# Stepwise changes to a minibinder against a bacterial restriction endonuclease

The target was a bacterial restriction endonuclease.

Target sequence: MKPLLQVRSINTDSLLDKIIEAIESVECKSYFSDHIGKSQSDQKEIVSRFQKAVCFSLANKITTAKWQLEYLPSTNARDSIDIFGQTESSVIAIELDKHRADQVAKKFVSRVAILPNTKVYFVSLCYPGTANMSKPETVKYFGYCSNLAQRMGNDYAGFSIE

Starting binder sequence: QDPSDEKFQKLLDGFEDIAKSADKNFNESTKKAFQSFFNAFDSFFDDDDDDDDDFDFDDFFDFFFFLRQ

Predicted structure:
């Protein structure tokens, strides 16, 4: 089981292609087969291990970027970006969430607002949540984020894990 | 067409306008516009999940203007 690309921005972009390839190559079955039945603390640990695996794949595929986990935009910030990459001319922000359209959208607009004056590659990487969390609704919001990213000169990819 | 989808797209159009204005001239007016946008954006969603790891604009907003300088 691997992350499934649901939406991407339509611009041809070689770095976006590499980001997508790196994420699509990560095996997910061992992380998300039964995680919902665990405590919140255990679920956070599972997501943390998966986040590291994704970052490792990105770092191996994209050697021209500096990669950081749980990136704090300021030493006083209480909010971190799950996986953050920096190239000479761009930044890459990857956020892991359950299938929650509200969290996807909120993180997208906040990261676009905070990272000005550079090209932003934003990735939503969603994993299974509870039964009331809608994958179809989340994928619809990937479309809204992708359209806005394109209008602003940025790039977007949205992934789902079954 | 779902009317909430159209309302959300209009909300994102407003964000785009604020962000373009901020890239050109980041001042007290654009700071207030971002604050108003984030409040309206947050109010659009029904938040019935009690996960304490949820993203919270209030936590984000305290440092946002520092980072844009």
């Amino acid at each position: 089981m691997k992350p499934l690309l649901q939406v991407r921005s339509i611009n041809t972009d070689s770095l976006l292609d590499k980001i997508i390839e790196a994420i699509e190559s990560v095996e997910c079955k061992s992380y998300f087969s039964d995680h919902i039945g665990k405590s919140q603390s255990d679920q956070k640990e599972i997501v943390s291990r998966f986040q590291k695996a994704v970052c490792f794949s990105l770092a191996n595929k994209i050697t021209t970027a500096k990669w950081q986990l749980e990136y704090l935009p300021s030493t006083n910030a209480r909010d971190s970006i799950d996986i953050f990459g920096q190239t000479e001319s761009s930044v890459i922000a990857i956020e892991l969430d359950k299938h929650r359209a509200d969290q996807v959208a909120k993180k997208f607009v906040s990261r676009v607002a905070i990272l000005p004056n550079t090209k932003v590659y934003f990735v939503s990487l969603c994993y299974p949540g509870t039964a009331n969390m809608s994958k179809p609704e989340t994928v619809k919001y990937f479309g809204y984020c992708s359209n806005l990213a394109q209008r602003m000169g940025n790039d977007y990819a949205g992934f789902s894990i079954e | 067409q779902d009317p909430s989808d159209e309302k959300f797209q209009k909300l994102l159009d407003g964000f785009e306008d604020i962000a373009k204005s901020a890239d050109k001239n980041f001042n007290e007016s654009t700071k207030k516009a971002f604050q108003s946008f984030f409040n309206a954006f947050d109010s659009f969603f029904d938040d019935d999940d009690d996960d304490d790891d949820d993203f919270d604009f209030d936590d984000f907003f305290d440092f946002f203007f520092f980072l844009r300088q």

All structures and binding outcomes described here were computed, and none was measured.

## Trial 1

The starting design, the first parent, received p.Phe15Met + p.Asp49Asn + p.Leu67Ile. Binder Phe15, in helix 1, lay against target Val109, Val112, Ala113, Leu148 and Met152. Loop residue Asp49 grazed target Arg100 and Met133, and Leu67, in helix 3, touched target Ile114.

Predicted affinity decreased sharply. No reliable binding mode emerged, although losing an aromatic ring from a hydrophobic patch may have contributed.

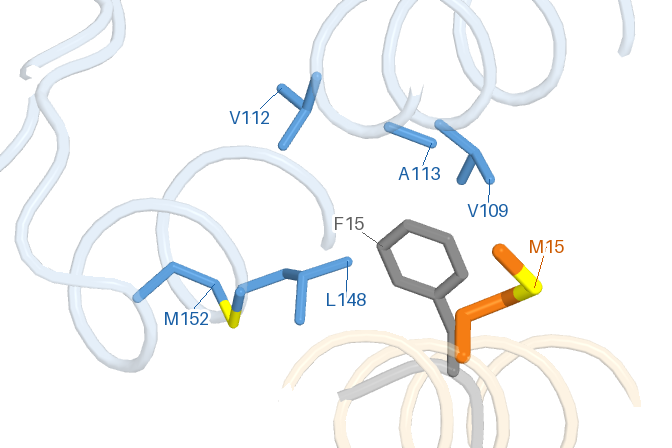
Binder p.Phe15Met (old side chain gray, new orange) with target Val109, Val112, Ala113, Leu148 and Met152 (blue). In every panel, a dashed line is a polar contact in that particular model; the discussion ignores those that don't recur across predictions.

## Trial 2

In p.Phe15Leu + p.Phe66Trp, the same ring was replaced along with binder Phe66, a helix 3 residue without persistent target contact.

This variant was predicted to bind more weakly and could not be placed reliably. Leucine may have filled the patch less well, but its effect was not isolated.

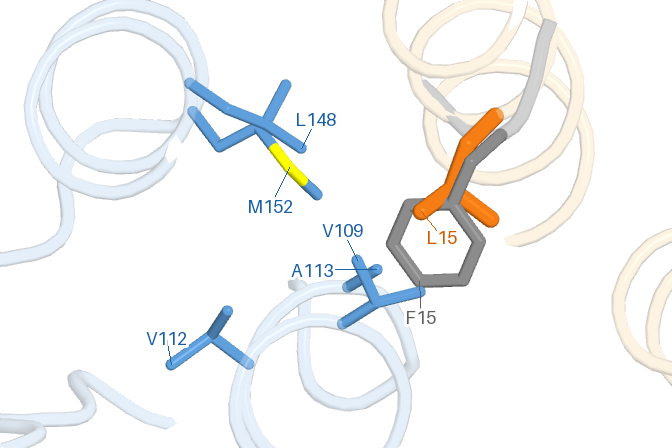
Binder p.Phe15Leu with target Val109, Ala113 and Leu148.

## Trial 3

The pair p.Asp42Trp + p.Leu67Ile altered a helix 2 aspartate salt-bridged to target Lys106 and the leucine on target Ile114.

Together they were expected to reduce affinity. The modelled complex was too uncertain for contacts to explain why.

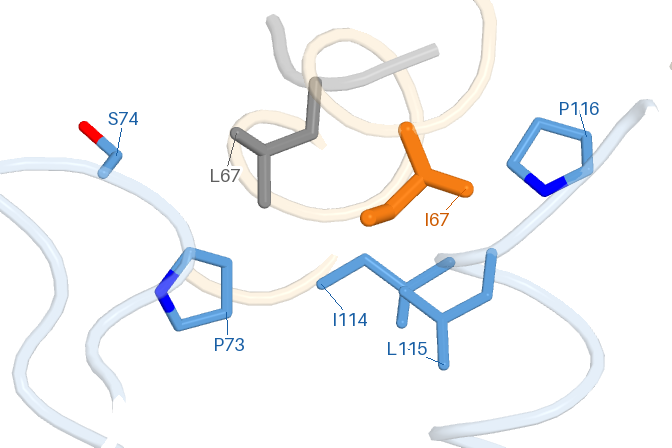
Binder p.Leu67Ile, overlaid on the parent's pose, near target Ile114 and Pro116.

## Trial 4

Next came p.Phe8Trp + p.Phe38Met. Binder Phe8, in helix 1, rested on target Tyr141 and Tyr144, while Phe38, in helix 2, brushed target Val109 and Ala113.

The variant was expected to be a much weaker binder, and its placement was unresolved. Tryptophan may have crowded the tyrosines, or methionine may have loosened the binder's own packing.

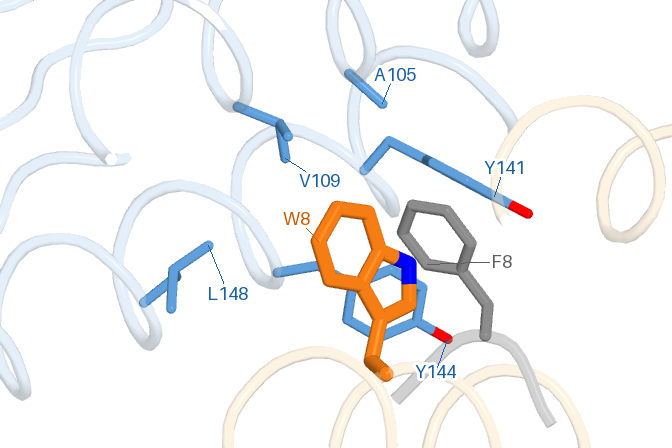
Binder p.Phe8Trp with target Tyr141 and Tyr144.

## Trial 5

The changes p.Gly14Arg + p.Phe63Gln replaced a helix 1 glycine with no lasting target contact and a helix 3 ring on target Ala77.

Predicted affinity increased, and this design became the parent. Binder Gln63 kept the contact, reached target Ile114 and hydrogen-bonded to target Ser74, while Arg14 stayed free of the target. Elsewhere, binder Asp56 gained a salt bridge to target Arg78, and binder Phe15 retained only target Val109 and Ala113. An amide plausibly suited this partly polar edge, although replacing glycine could also have steadied helix 1.

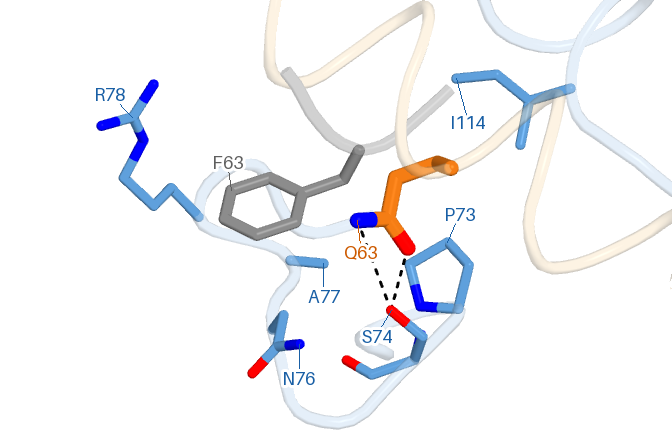
Binder p.Phe63Gln with target Ser74, Ala77 and Ile114.

## Trial 6

With p.Asp42Thr + p.Phe64Gly, the binder exchanged the aspartate paired with target Lys106 and a helix 3 ring on target Ala113.

Predicted affinity was essentially unchanged, and the parent was kept. Neither new residue held a target contact, but the binder shifted and its Phe15 regained target Val112 and Leu148. The lost interactions were perhaps dispensable, or offset by this repacking.

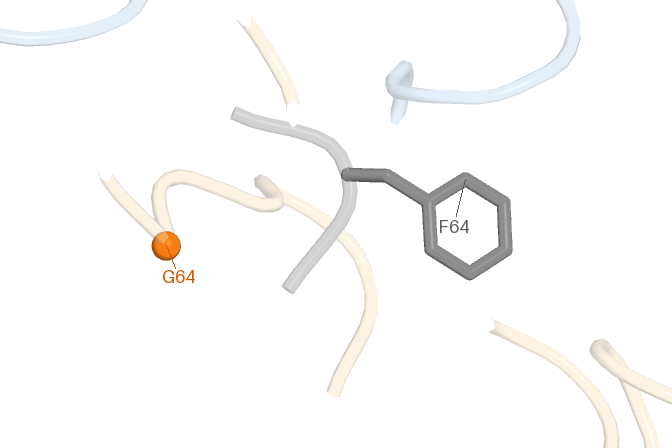
Binder p.Phe64Gly, with the parent overlaid on the new pose.

## Trial 7

This trial combined p.Asp13Pro + p.Phe15Arg + p.Arg68Pro. In helix 1, Asp13 formed a salt bridge with target Arg151, and Phe15 covered target Val109 and Ala113. In helix 3, Arg68 hydrogen-bonded to the target backbone at Ala113 and Ile114.

The design was predicted to bind far more weakly and had no dependable placement. Prolines disrupt helices and burying a charge is costly, so any of the changes could have been responsible.

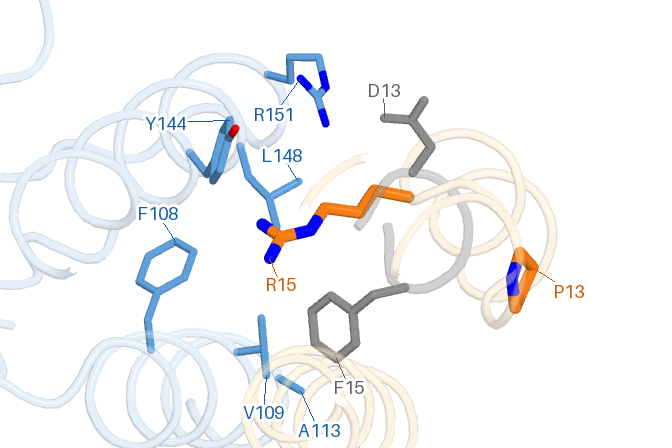
Binder p.Asp13Pro + p.Phe15Arg, overlaid on the parent's pose, with target Val109, Ala113 and Arg151.

## Trial 8

The single change p.Phe60Met replaced a helix 3 ring lying across target Ser110, Ala113 and Ile114.

It was expected to reduce affinity. Methionine reached target Ser110 and Ile114 but not Ala113, and packing rearranged elsewhere. A flexible chain probably covered this helical surface less well than a flat ring.

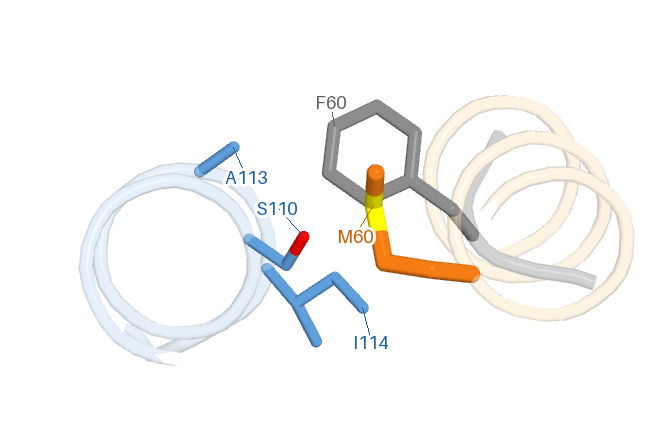
Binder p.Phe60Met with target Ser110, Ala113 and Ile114.

## Trial 9

In helix 2, p.Phe45Leu altered a residue spanning target Ala101, Asp102 and Tyr141.

A large decrease in predicted affinity followed. Leucine touched only target Asp102, suggesting that the ring's reach and its aromatic contact with the tyrosine mattered more than hydrophobicity alone.

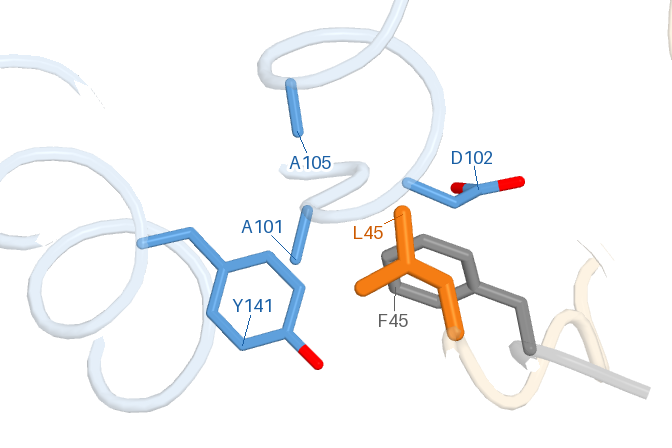
Binder p.Phe45Leu with target Ala101, Asp102 and Tyr141.

## Trial 10

The parent received p.Glu16Asp + p.Phe55Ile + p.Asp56Ser. Binder Glu16, in helix 1, touched target Leu148 and paired with target Arg151. In the binder loop, Phe55 lay on target Lys106 and Asp56 paired with target Arg78.

These changes were expected to reduce affinity greatly. Binder Asp16 kept its partners and Ile55 added contacts, but Ser56 only grazed target Asp79. Binder Asp59 also lost its hydrogen bond to the target Arg78 backbone, so release of that arginine was one possible cause.

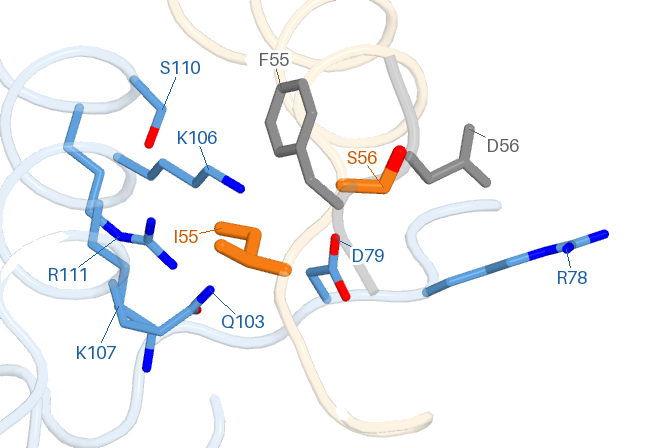
Binder p.Phe55Ile + p.Asp56Ser with target Arg78, Asp79 and Lys106.

## Trial 11

Both p.Leu12Ala + p.Glu16Asn fell in helix 1, where Leu12 lay against target Tyr144 and Leu148, and Glu16 engaged target Leu148 and Arg151.

The variant was predicted to bind much more weakly. Alanine no longer reached the tyrosine, asparagine lost the salt bridge, and binder Asp5 lost its polar links to target Lys140 and Tyr144. New hydrogen bonds nearby apparently could not replace the missing bulk and charge.

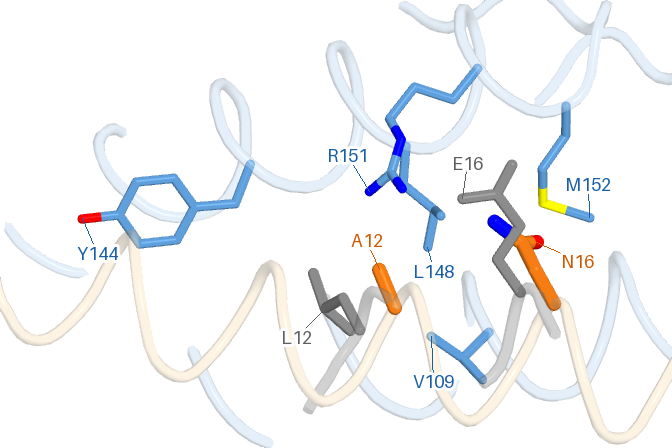
Binder p.Leu12Ala + p.Glu16Asn with target Tyr144, Leu148 and Arg151.

## Trial 12

The change p.Asp48Tyr involved a loop residue that had no persistent target contact.

It was expected to enhance affinity and was carried forward. The tyrosine settled against target Asp102, and binder Asp47 no longer sat close to that like charge. Added packing and reduced repulsion probably both helped.

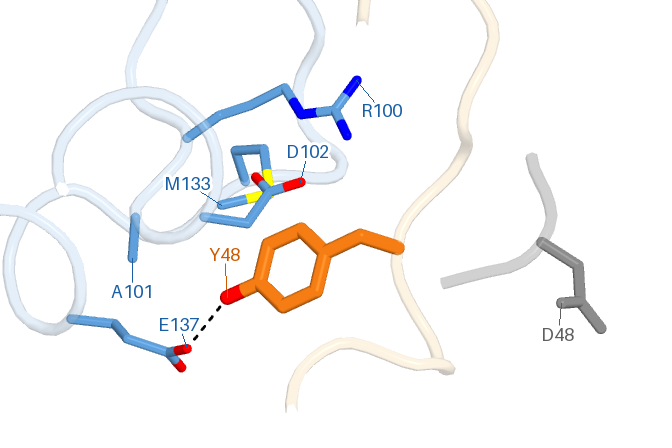
Binder p.Asp48Tyr near target Arg100, Ala101 and Asp102, with the parent overlaid on the new pose.

## Trial 13

The next set was p.Ala19Val + p.Asp49Leu + p.Leu67Ala. Binder Ala19, in helix 1, grazed target Met152; binder Asp49 made a backbone hydrogen bond with target Arg100; and binder Leu67 touched target Ile114 and Pro116.

This design was predicted to bind more tightly and became the parent. The valine only brushed target Ala113 and Met152, the leucine grazed target Asn132, and the alanine kept target Pro116. Binder Asp50 took over the bond to target Arg100. These contacts did not clearly explain the gain.

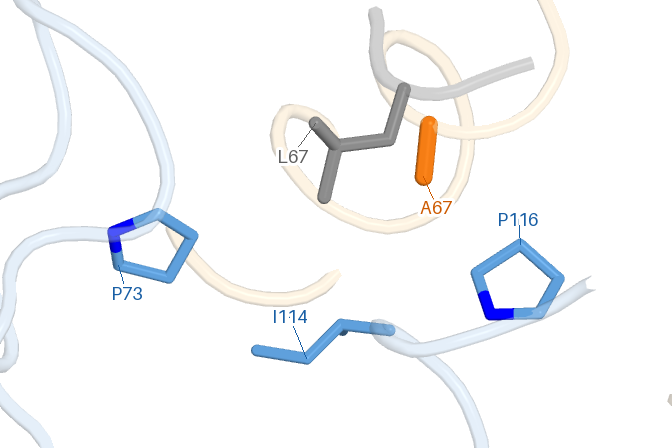
Binder p.Leu67Ala with target Pro73, Ile114 and Pro116.

## Trial 14

Alone, p.Arg68Tyr replaced the arginine that hydrogen-bonded to the target Ala113 backbone and leaned on target Pro116.

Predicted affinity decreased. Tyrosine preserved the proline contact but not the hydrogen bond, suggesting that a long, flexible donor suited this site.

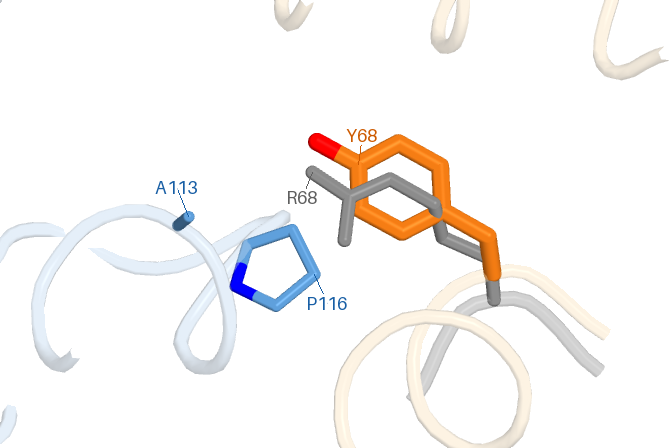
Binder p.Arg68Tyr with target Ala113 and Pro116.

## Trial 15

In p.Leu49Glu + p.Arg68Tyr, the same arginine was replaced together with the loop leucine that grazed target Asn132.

The result was expected to be a far weaker binder than the parent. Tyrosine again touched only target Pro116, and glutamate found no stable partner. Comparison with trial 14 implied an added cost from glutamate, perhaps through extra charge in an already acidic loop.

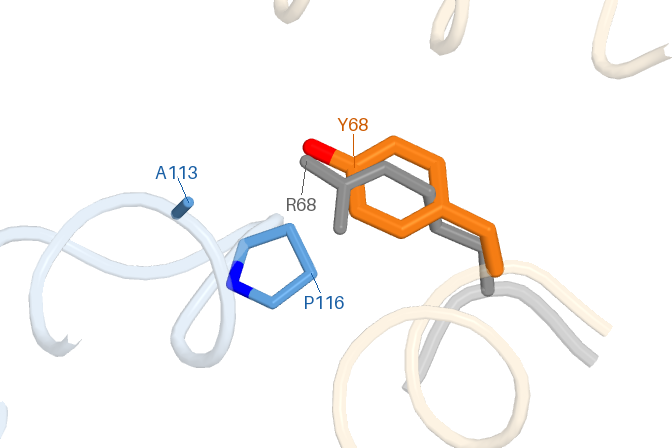
Binder p.Arg68Tyr beside target Ala113 and Pro116.

## Trial 16

The change p.Asp51Glu lengthened a loop residue without regular target contact.

Predicted affinity stayed about the same, and the parent was retained. Glutamate likewise engaged nothing, consistent with an exposed position keeping its charge.

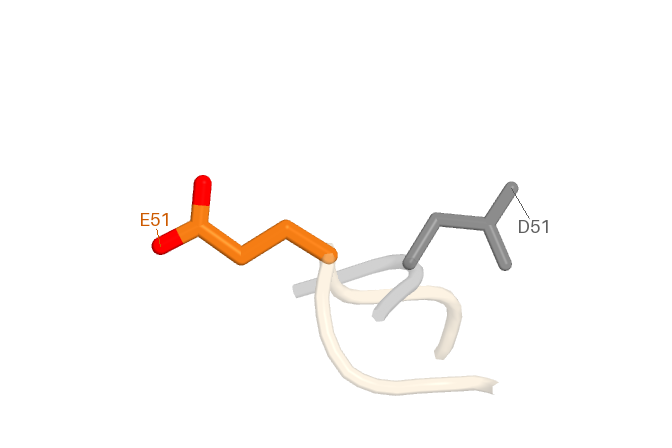
Close-up of binder p.Asp51Glu.

## Trial 17

The parent received p.Asp2Thr + p.Asp23Arg + p.Phe41Trp. Near the binder's N terminus, Asp2 brushed target Lys140, while Asp23, in helix 1, had no lasting contact. Phe41, in helix 2, covered target Asp102, Ala105 and Lys106.

The variant was predicted to bind more weakly, although the arginine hydrogen-bonded to the target Val112 backbone. Tryptophan traded target Asp102 for Val109, and binder Phe44 and Phe45 lost target Tyr141 and Ala101, respectively. The larger ring may have displaced its neighbours, but it was not tested alone.

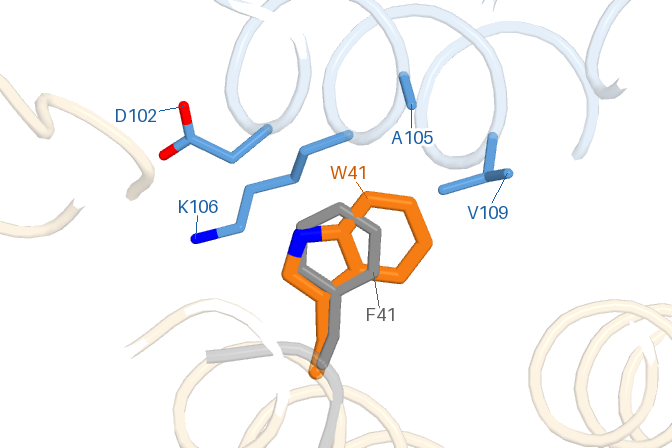
Binder p.Phe41Trp with target Asp102, Ala105, Lys106 and Val109.

## Trial 18

In the loop, p.Asp50Gly altered the residue making a backbone hydrogen bond with target Arg100.

Little difference in affinity was predicted, and the change was not kept. Glycine made no sustained contact, so that bond probably contributed little.

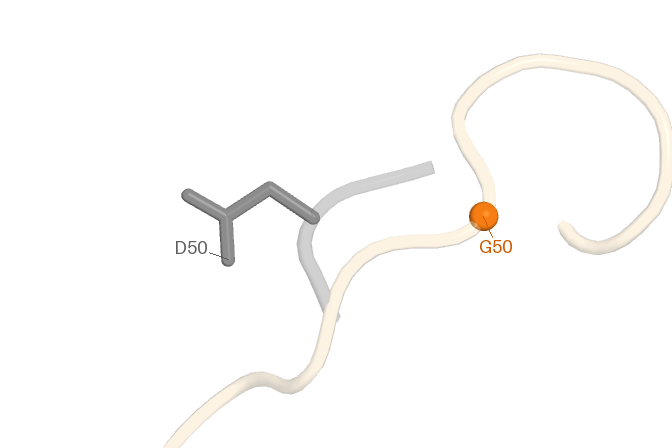
Binder p.Asp50Gly, with the parent overlaid on the new pose.

## Best design

The best design came from trial 13 and carried p.Gly14Arg + p.Ala19Val + p.Asp48Tyr + p.Asp49Leu + p.Phe63Gln + p.Leu67Ala. It was predicted to bind far more tightly than the starting design, with a confidently modelled interface.

Final binder sequence: QDPSDEKFQKLLDRFEDIVKSADKNFNESTKKAFQSFFNAFDSFFDDYLDDDDDFDFDDFFDQFFFARQ

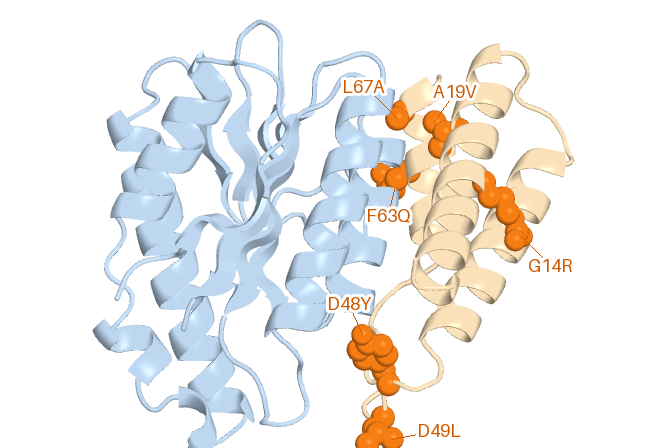
The final complex, with the target pale blue, the binder pale orange and side chains differing from the start as orange spheres.

## What the predictions favored

The predictions favored aromatic packing along the target's helices. The clearest cases were binder Phe45, spanning target Ala101, Asp102 and Tyr141; binder Phe60, on target Ser110, Ala113 and Ile114; and binder Tyr48, on target Asp102. Evidence for keeping binder Phe8, Leu12, Phe15 and Phe41 came only from combined changes.

Around this core, the favored polar side chains had specific partners, most clearly binder Arg68 with the target Ala113 backbone. Combined changes also supported an amide at binder position 63 for target Ser74, and acids at binder positions 16 and 56 for target Arg151 and Arg78. Binder positions 42, 50, 51 and 64 appeared more tolerant, although a variant carrying Trp42 fared worse.

The predictions argued against replacing the core rings with aliphatic side chains and against acids at binder positions 48 and 49. Less directly, they disfavored tryptophan in the core, proline in the helices and a charge on the hydrophobic patch around target Val109.